The binder, a nanobody, covered a helix and the neighbouring strand of a MoaB/Mog domain-containing protein from Eubacteriales. This surface had a hydrophobic centre and a charged rim. All structures and binding outcomes described here were predicted, not measured.

Target sequence: MRAEIISVGTEILLGDIVNTNAQFLAKELAAIGIAVYNQTVVGDNEERMLKAFKNAFEKCDLIVTTEVRC

Starting binder sequence: QVQLVESGGGLVQAGGSLRLSCAASGRTSGIFLAGWFRQAPGKEREFVAVVLVSSGLTDYAHSVKGRFTISRDNAKNTVYLQMNSLKPEDTAVYYCAVLREIRPGIYRPYWGQGTQVTVSS

Here is the predicted structure of the unmutated complex.
């Protein structure tokens, strides 16, 4: 089973904050035997999100999102 | 879970048109994306068209832009692909697919069994 983590947030994309939620999710998925082969960071823009989800959709059995807000 | 049933495939001459339908049933709440993919013999499955359920925003493969139109009937949980100006290279098995949010922030793809489209020259 292959998973992709999609982190949504302009702050992560611009490097304003560290993406600790994606690190946690990757560790949790690995603990149950789910391989994370790709992680994607995308800003909160509908067109960019559509393209990110579409690309993951083609390649993965599971998509896990995280939204990083202070 | 979600069952997807495609219909509308068949044999058509080049330049012709077909309309594919994909009816979703079962647990259809949370469908985030719906789309069409295709696979020709000996090739990898490739993206054709996708629609974002919330806003209707679409995206298309370059090879089908201007010829294919994806649409959705919200009331019927049905996704359509209108295929015009068909070419022999459009010959493939066409798969309906949805991406459903099964838990907050967790999405799972569901695939139909596919419908054959054959375009003769």
């Amino acid at each position: 089973m292959r998973a992709e983590i999609i982190s949504v947030g302009t702050e992560i994309l611009l490097g304003d904050i560290v993406n600790t939620n994606a690190q946690f999710l990757a560790k949790e998925l690995a603990a149950i035997g789910i391989a994370v082969y790709n992680q994607t960071v995308v800003g909160d823009n509908e067109e960019r999100m559509l393209k990110a989800f579409k690309n993951a959709f083609e390649k993965c059995d599971l998509i896990v999102t995280t939204e990083v807000r202070c | 879970q979600v069952q997807l049933v495609e219909s509308g495939g068949g044999l058509v001459q080049a330049g012709g048109s077909l309309r594919l339908s994909c009816a979703a049933s079962g647990r259809t709440s949370g469908i985030f994306l719906a789309g069409w993919f295709r696979q020709a013999p000996g090739k990898e499955r490739e993206f054709v068209a996708v629609v974002l359920v919330s806003s209707g925003l679409t995206d298309y493969a370059h090879s089908v832009k201007g010829r294919f139109t994806i649409s959705r009937d919200n009331a019927k949980n049905t996704v359509y692909l209108q295929m015009n100006s068909l070419k022999p290279e459009d010959t493939a098995v066409y798969y309906c697919a949805v991406l459903r949010e099964i838990r907050p922030g967790i999405y799972r793809p569901y695939w139909g069994q596919g419908t054959q489209v054959t375009v003769s020259s």

Residues were numbered sequentially along each chain, not by an antibody scheme. Initially, binder residues L33, F37, L99 and W111 gathered around target F57, CDR2 lay near target E46 and L50, and CDR3 paired with the strand at I63 and T65. Each mutant was made from the best design so far, called the template.

## L99N

With L99N, the binder appeared in the model to bind the target less tightly. The CDR3 leucine had rested against target F53, F57 and I63, and the mutant could not be placed reliably. Asparagine probably put a polar group where this patch needed nonpolar carbon.

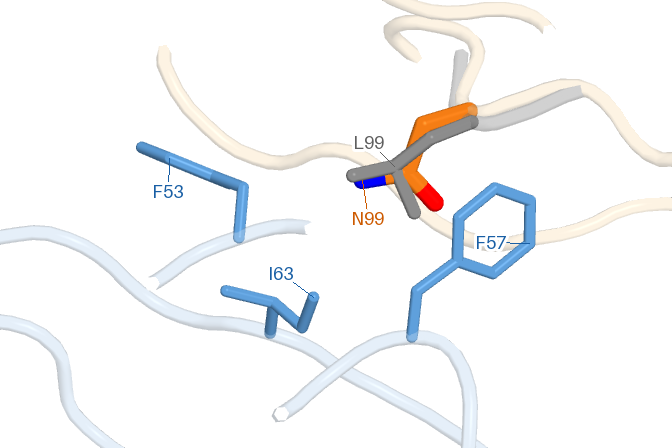
L99N laid onto the template's pose, with the old side chain gray, the new one orange and target F53, F57 and I63 blue. In every panel, a dashed line is a polar contact in that particular model; only those that persist from model to model count as bonds in the text.

## D59F

The D59F mutant was predicted to engage the target less strongly than the template did. The CDR2 aspartate had formed a salt bridge with target K51, which phenylalanine could not replace. That loss was a plausible cause, although no dependable pose emerged.

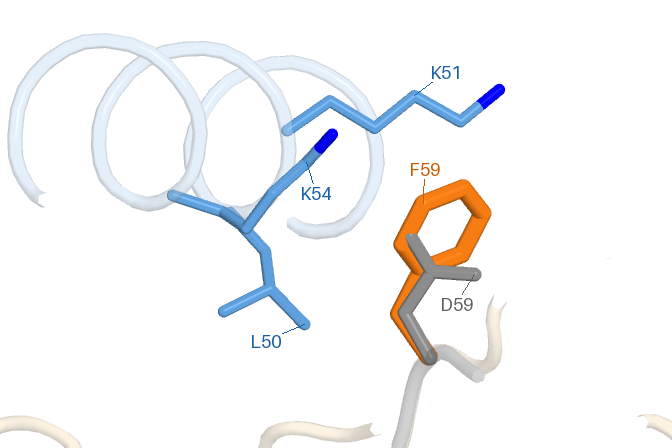
D59F beside target L50, K51 and K54.

## L52V+L57Y+Y107K

Carrying L52V+L57Y+Y107K, the binder formed a weaker modelled interaction than the template. Both leucines had touched the target helix around E46, while Y107 had lain against target F53, I63 and T65. The mutant's placement was uncertain, and no single edit could be blamed.

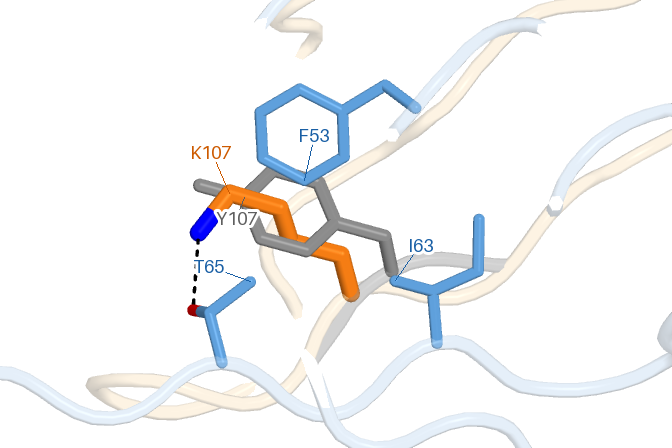
Y107K with target F53, I63 and T65.

## L33Y

The L33Y mutant was expected to bind less tightly than the template. This CDR1 leucine had nestled among target L50, F53 and F57. Tyrosine may have been too bulky for that space, but there was no trustworthy pose to show it.

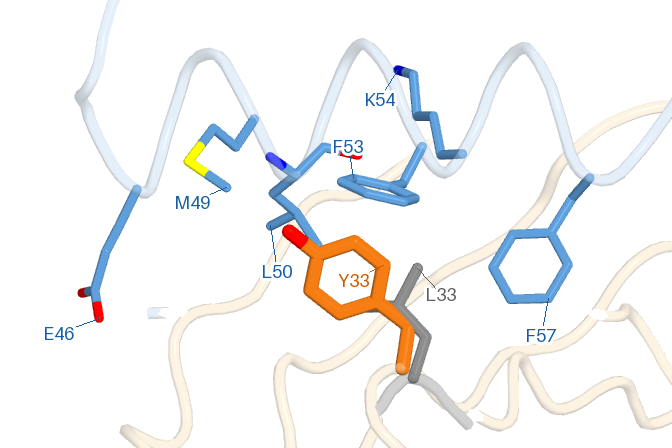
L33Y among target residues including L50, F53 and F57.

## L33V+G105S+I106L

In the model, L33V+G105S+I106L left the binder no better or worse at binding. V33 still reached target L50 and F57, though not F53. In CDR3, S105 kept the backbone pairing with target T65, and L106 still met L62. These conservative edits seemed tolerated but were not retained.

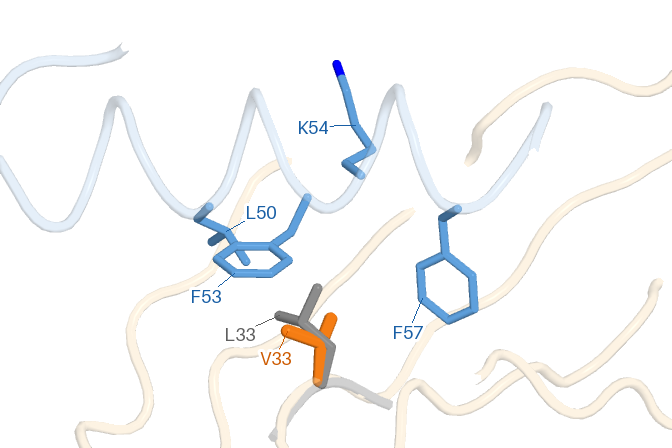
L33V with target L50, F53, K54 and F57.

## P109S

With P109S, the binder was predicted to hold the target more firmly, and this mutant became the template. The CDR3 proline had leaned on target F57 and D61. Serine kept the F57 contact, hydrogen-bonded to the backbone of C60 and paired its own backbone with that of D61. The gain probably arose because serine offers a hydroxyl and a backbone NH, both absent from proline.

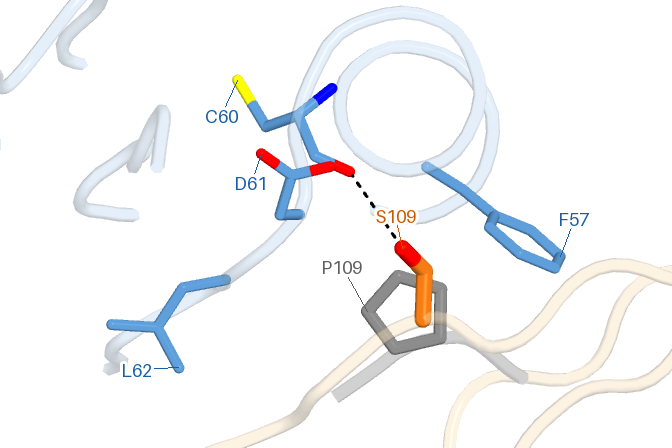
P109S beside target F57, C60, D61 and L62.

## R103S+R108P

With R103S+R108P, the modelled binder appeared to bind less tightly. Position 103 made no lasting target contact either way, and 108 went from grazing target M1 and D61 to grazing I63. Framework R45 gained polar contacts, but binder L33, V50 and D59 lost contacts with the helix. Proline may have constrained CDR3, although its effect was not isolated.

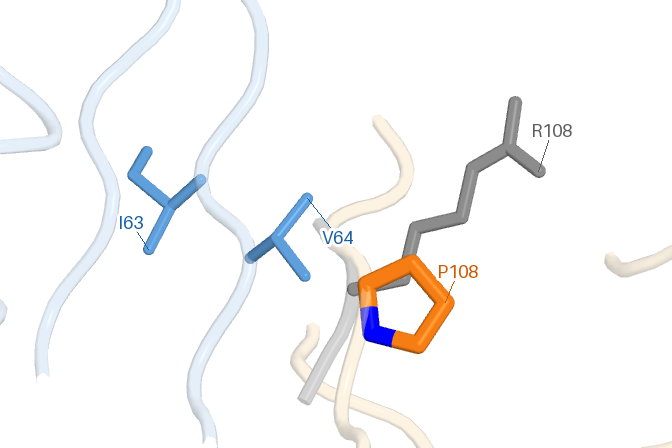
R108P near target I63 and V64, with the template laid onto the new pose.

## A34I+S54H+R108I

The A34I+S54H+R108I mutant was computed to engage the target more strongly than the template did, and replaced it. Position 34 stayed off the target, H54 in CDR2 newly reached target C70, and I108 settled against V64, where a nonpolar side chain plausibly suited the strand. The pose also shifted: binder S109 now paired with target I63, F32 reached V68, and R45 bonded to the backbone of F57 and C60. Some helix contacts were lost, and credit could not be divided among the edits.

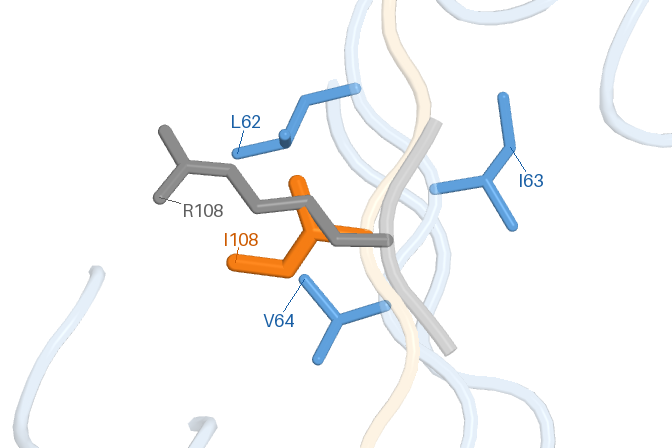
R108I near target L62, I63 and V64, with the earlier binder laid onto the new pose.

## L52T

Carrying L52T, the binder formed a far weaker predicted interaction than the template. The CDR2 leucine had covered target E46 and L50, whereas threonine only hydrogen-bonded to E46. Binder H54 also left target C70. A polar bond was apparently poor compensation for nonpolar cover of the helix.

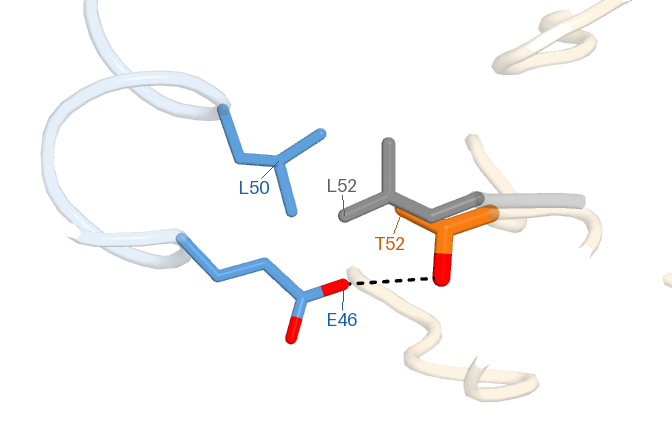
L52T with target E46 and L50.

## L57F+S109G

The L57F+S109G mutant was expected to bind less tightly than the template. The new phenylalanine met target L50 more fully than leucine had. Glycine kept the backbone pairing with target I63 but gave up serine's packing against F57 and I63 and its additional bond to I63. These losses, with others in CDR1 and CDR2, may have outweighed the gain.

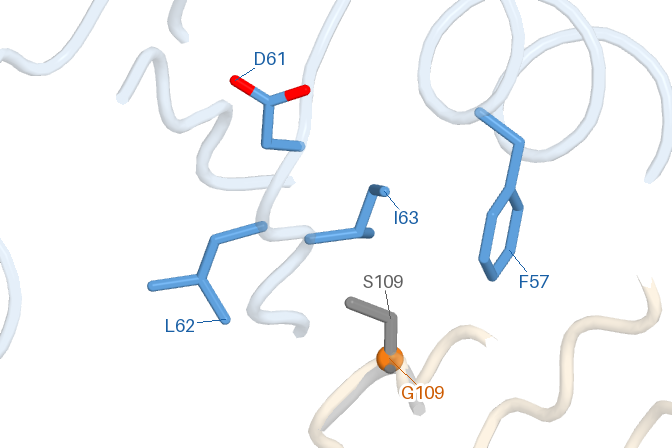
S109G beside target F57, D61, L62 and I63.

## V98I

In the model, V98I appeared to leave binding unchanged, and the template stood. Both side chains at this CDR3 position merely brushed target F57, so the added carbon probably had little to act on.

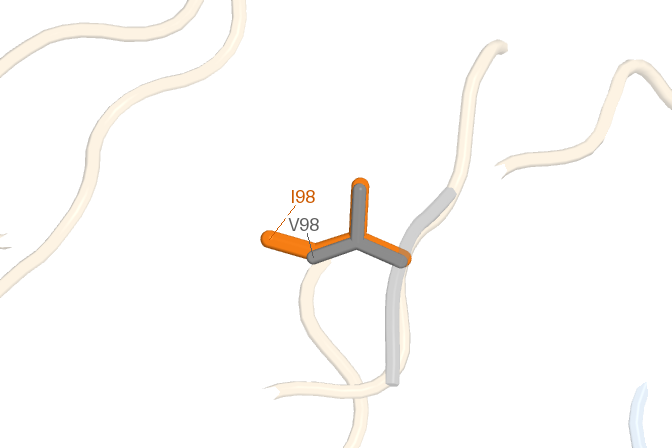
V98I, with no target residue close enough to be drawn.

## F32T+S55R

With F32T+S55R, the binder was predicted to hold the target just as firmly. T32 lost the aromatic ring's contacts with target F53 and V68, while R55 replaced serine's hydrogen bond to E46 with a salt bridge. The effects may have cancelled, and neither edit was kept.

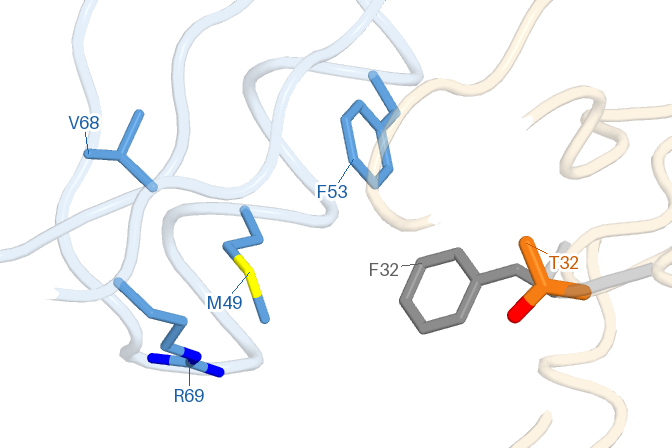
F32T with target M49, F53, V68 and R69.

## F32Y+I108T

With F32Y+I108T, the binder appeared in the prediction to bind less tightly. Y32 kept target F53 but not V68, and T108 traded packing against V64 for a hydrogen bond to the D61 backbone. Binder R45 lost its bonds to target F57, C60 and D61. Some helix contacts returned, apparently without making up the difference.

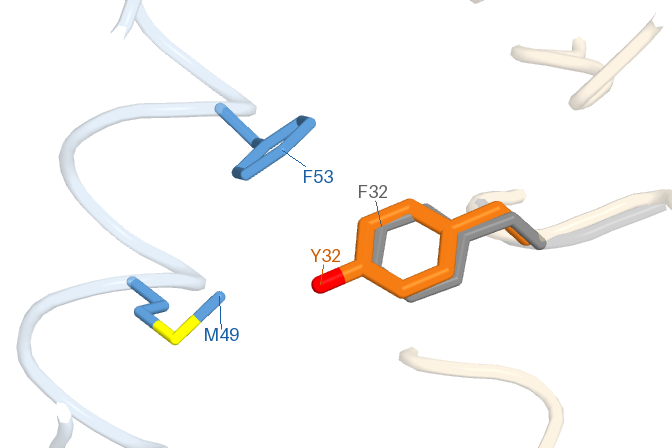
F32Y near target M49 and F53, with the template laid onto the new pose.

## F32M+L52S+S55A

The F32M+L52S+S55A mutant was computed to engage the target far less strongly than the template did. M32 touched target M49 instead of F53 and V68, S52 bonded to E46 but lost L50, and A55 could bond to E46 only through its backbone. Binder L33 and L99 also parted from target F57. The result echoed L52T, suggesting that a small polar residue at 52 was costly, though the other edits may have contributed.

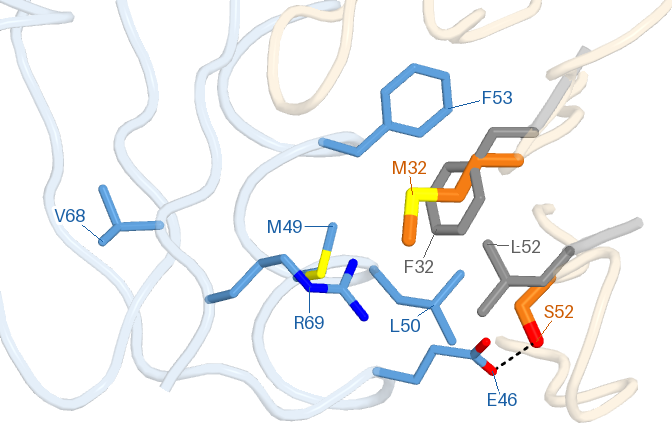
F32M and L52S with target residues including E46, M49, L50 and F53.

## L57R+L99E

Carrying L57R+L99E, the binder formed a stronger modelled interaction and became the template. Where L57 had only skimmed the helix, R57 lay along target E46, E47 and L50, bringing positive charge to an acidic patch. E99 preserved leucine's contacts with target F53, F57 and I63 and added a hydrogen bond to T65, while binder Y107 gained one to E67. Unlike the shorter asparagine, glutamate could presumably lay its methylene groups on the hydrophobic patch and still reach a polar partner.

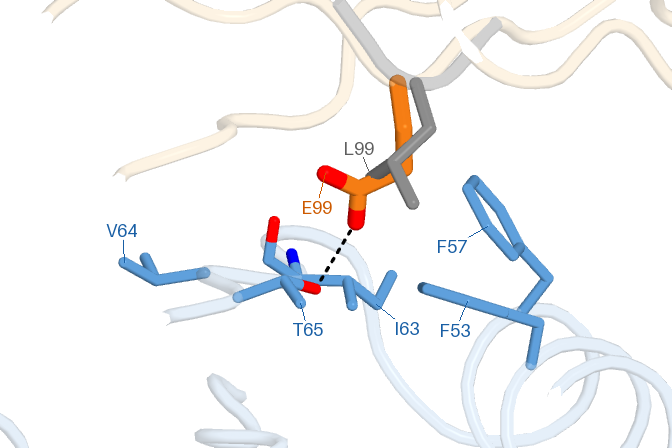
L99E with target F53, F57, I63, V64 and T65.

## G105N+Y107L

The G105N+Y107L mutant was expected to bind about as well as the template, and was not adopted. N105 added contacts with target T66, E67 and R69, while L107 stayed against T65 but lost tyrosine's hydrogen bond to E67. Both positions kept their backbone pairing with the strand, which may have mattered more than their side chains.

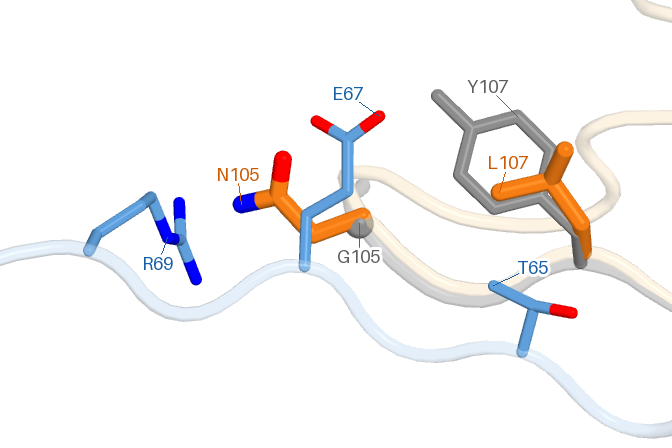
G105N and Y107L beside target T65, E67 and R69.

## E99L

In the model, the reversion E99L left the binder worse at binding. Leucine still touched target F53, F57 and T65, but the I63 contact and the hydrogen bond to T65 disappeared, and binder R57 slipped off target L50. This single edit showed that glutamate itself contributed to the predicted gain, at least alongside R57.

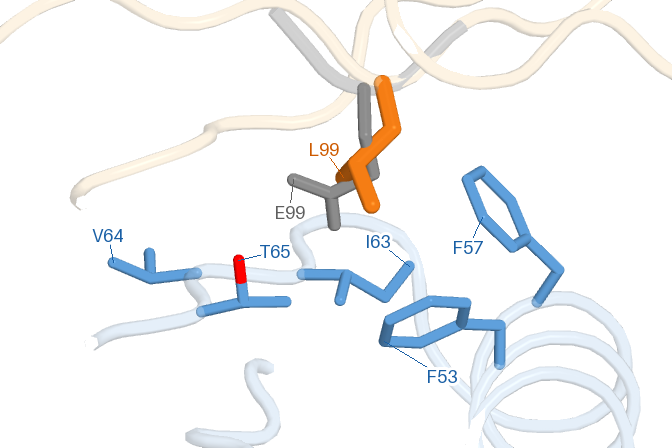
E99L with target F53, F57, I63, V64 and T65.

## The final design and the target's preferences

The best design carried A34I+S54H+L57R+L99E+R108I+P109S. It was predicted to bind far better than the starting binder, with moderate confidence in its interface.

Final binder sequence: QVQLVESGGGLVQAGGSLRLSCAASGRTSGIFLIGWFRQAPGKEREFVAVVLVHSGRTDYAHSVKGRFTISRDNAKNTVYLQMNSLKPEDTAVYYCAVEREIRPGIYISYWGQGTQVTVSS

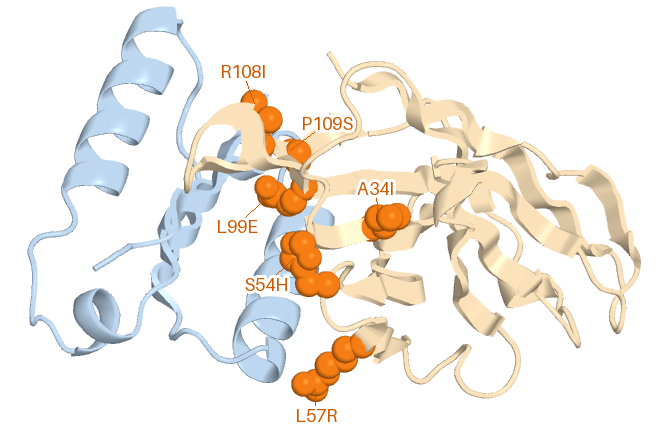
The final complex, with the target pale blue, the binder pale orange and side chains that differ from the start as orange spheres.

The predictions favoured a binder that covered target F53 and F57 with nonpolar side chains, here F32, L33, F37 and W111. At binder position 99, glutamate did better than leucine, and leucine better than asparagine, probably because glutamate combined packing with a bond to target T65. Along the helix, they favoured leucine at 52 over target L50 and aspartate at 59 near a target lysine, finally K54. Arginine at 57 fitted beside target E46 and E47, though its own benefit was not established.

Along the strand, the favoured CDR3 paired through its backbone at 105, 107 and 109, with serine preferred to proline at 109. A nonpolar residue at 108 and polar bonds from framework R45 accompanied the best designs. The predictions argued against a small polar residue at 52, tyrosine at 33, phenylalanine at 59 and asparagine at 99. Overall, new hydrogen bonds seemed to help when the surrounding hydrophobic packing survived.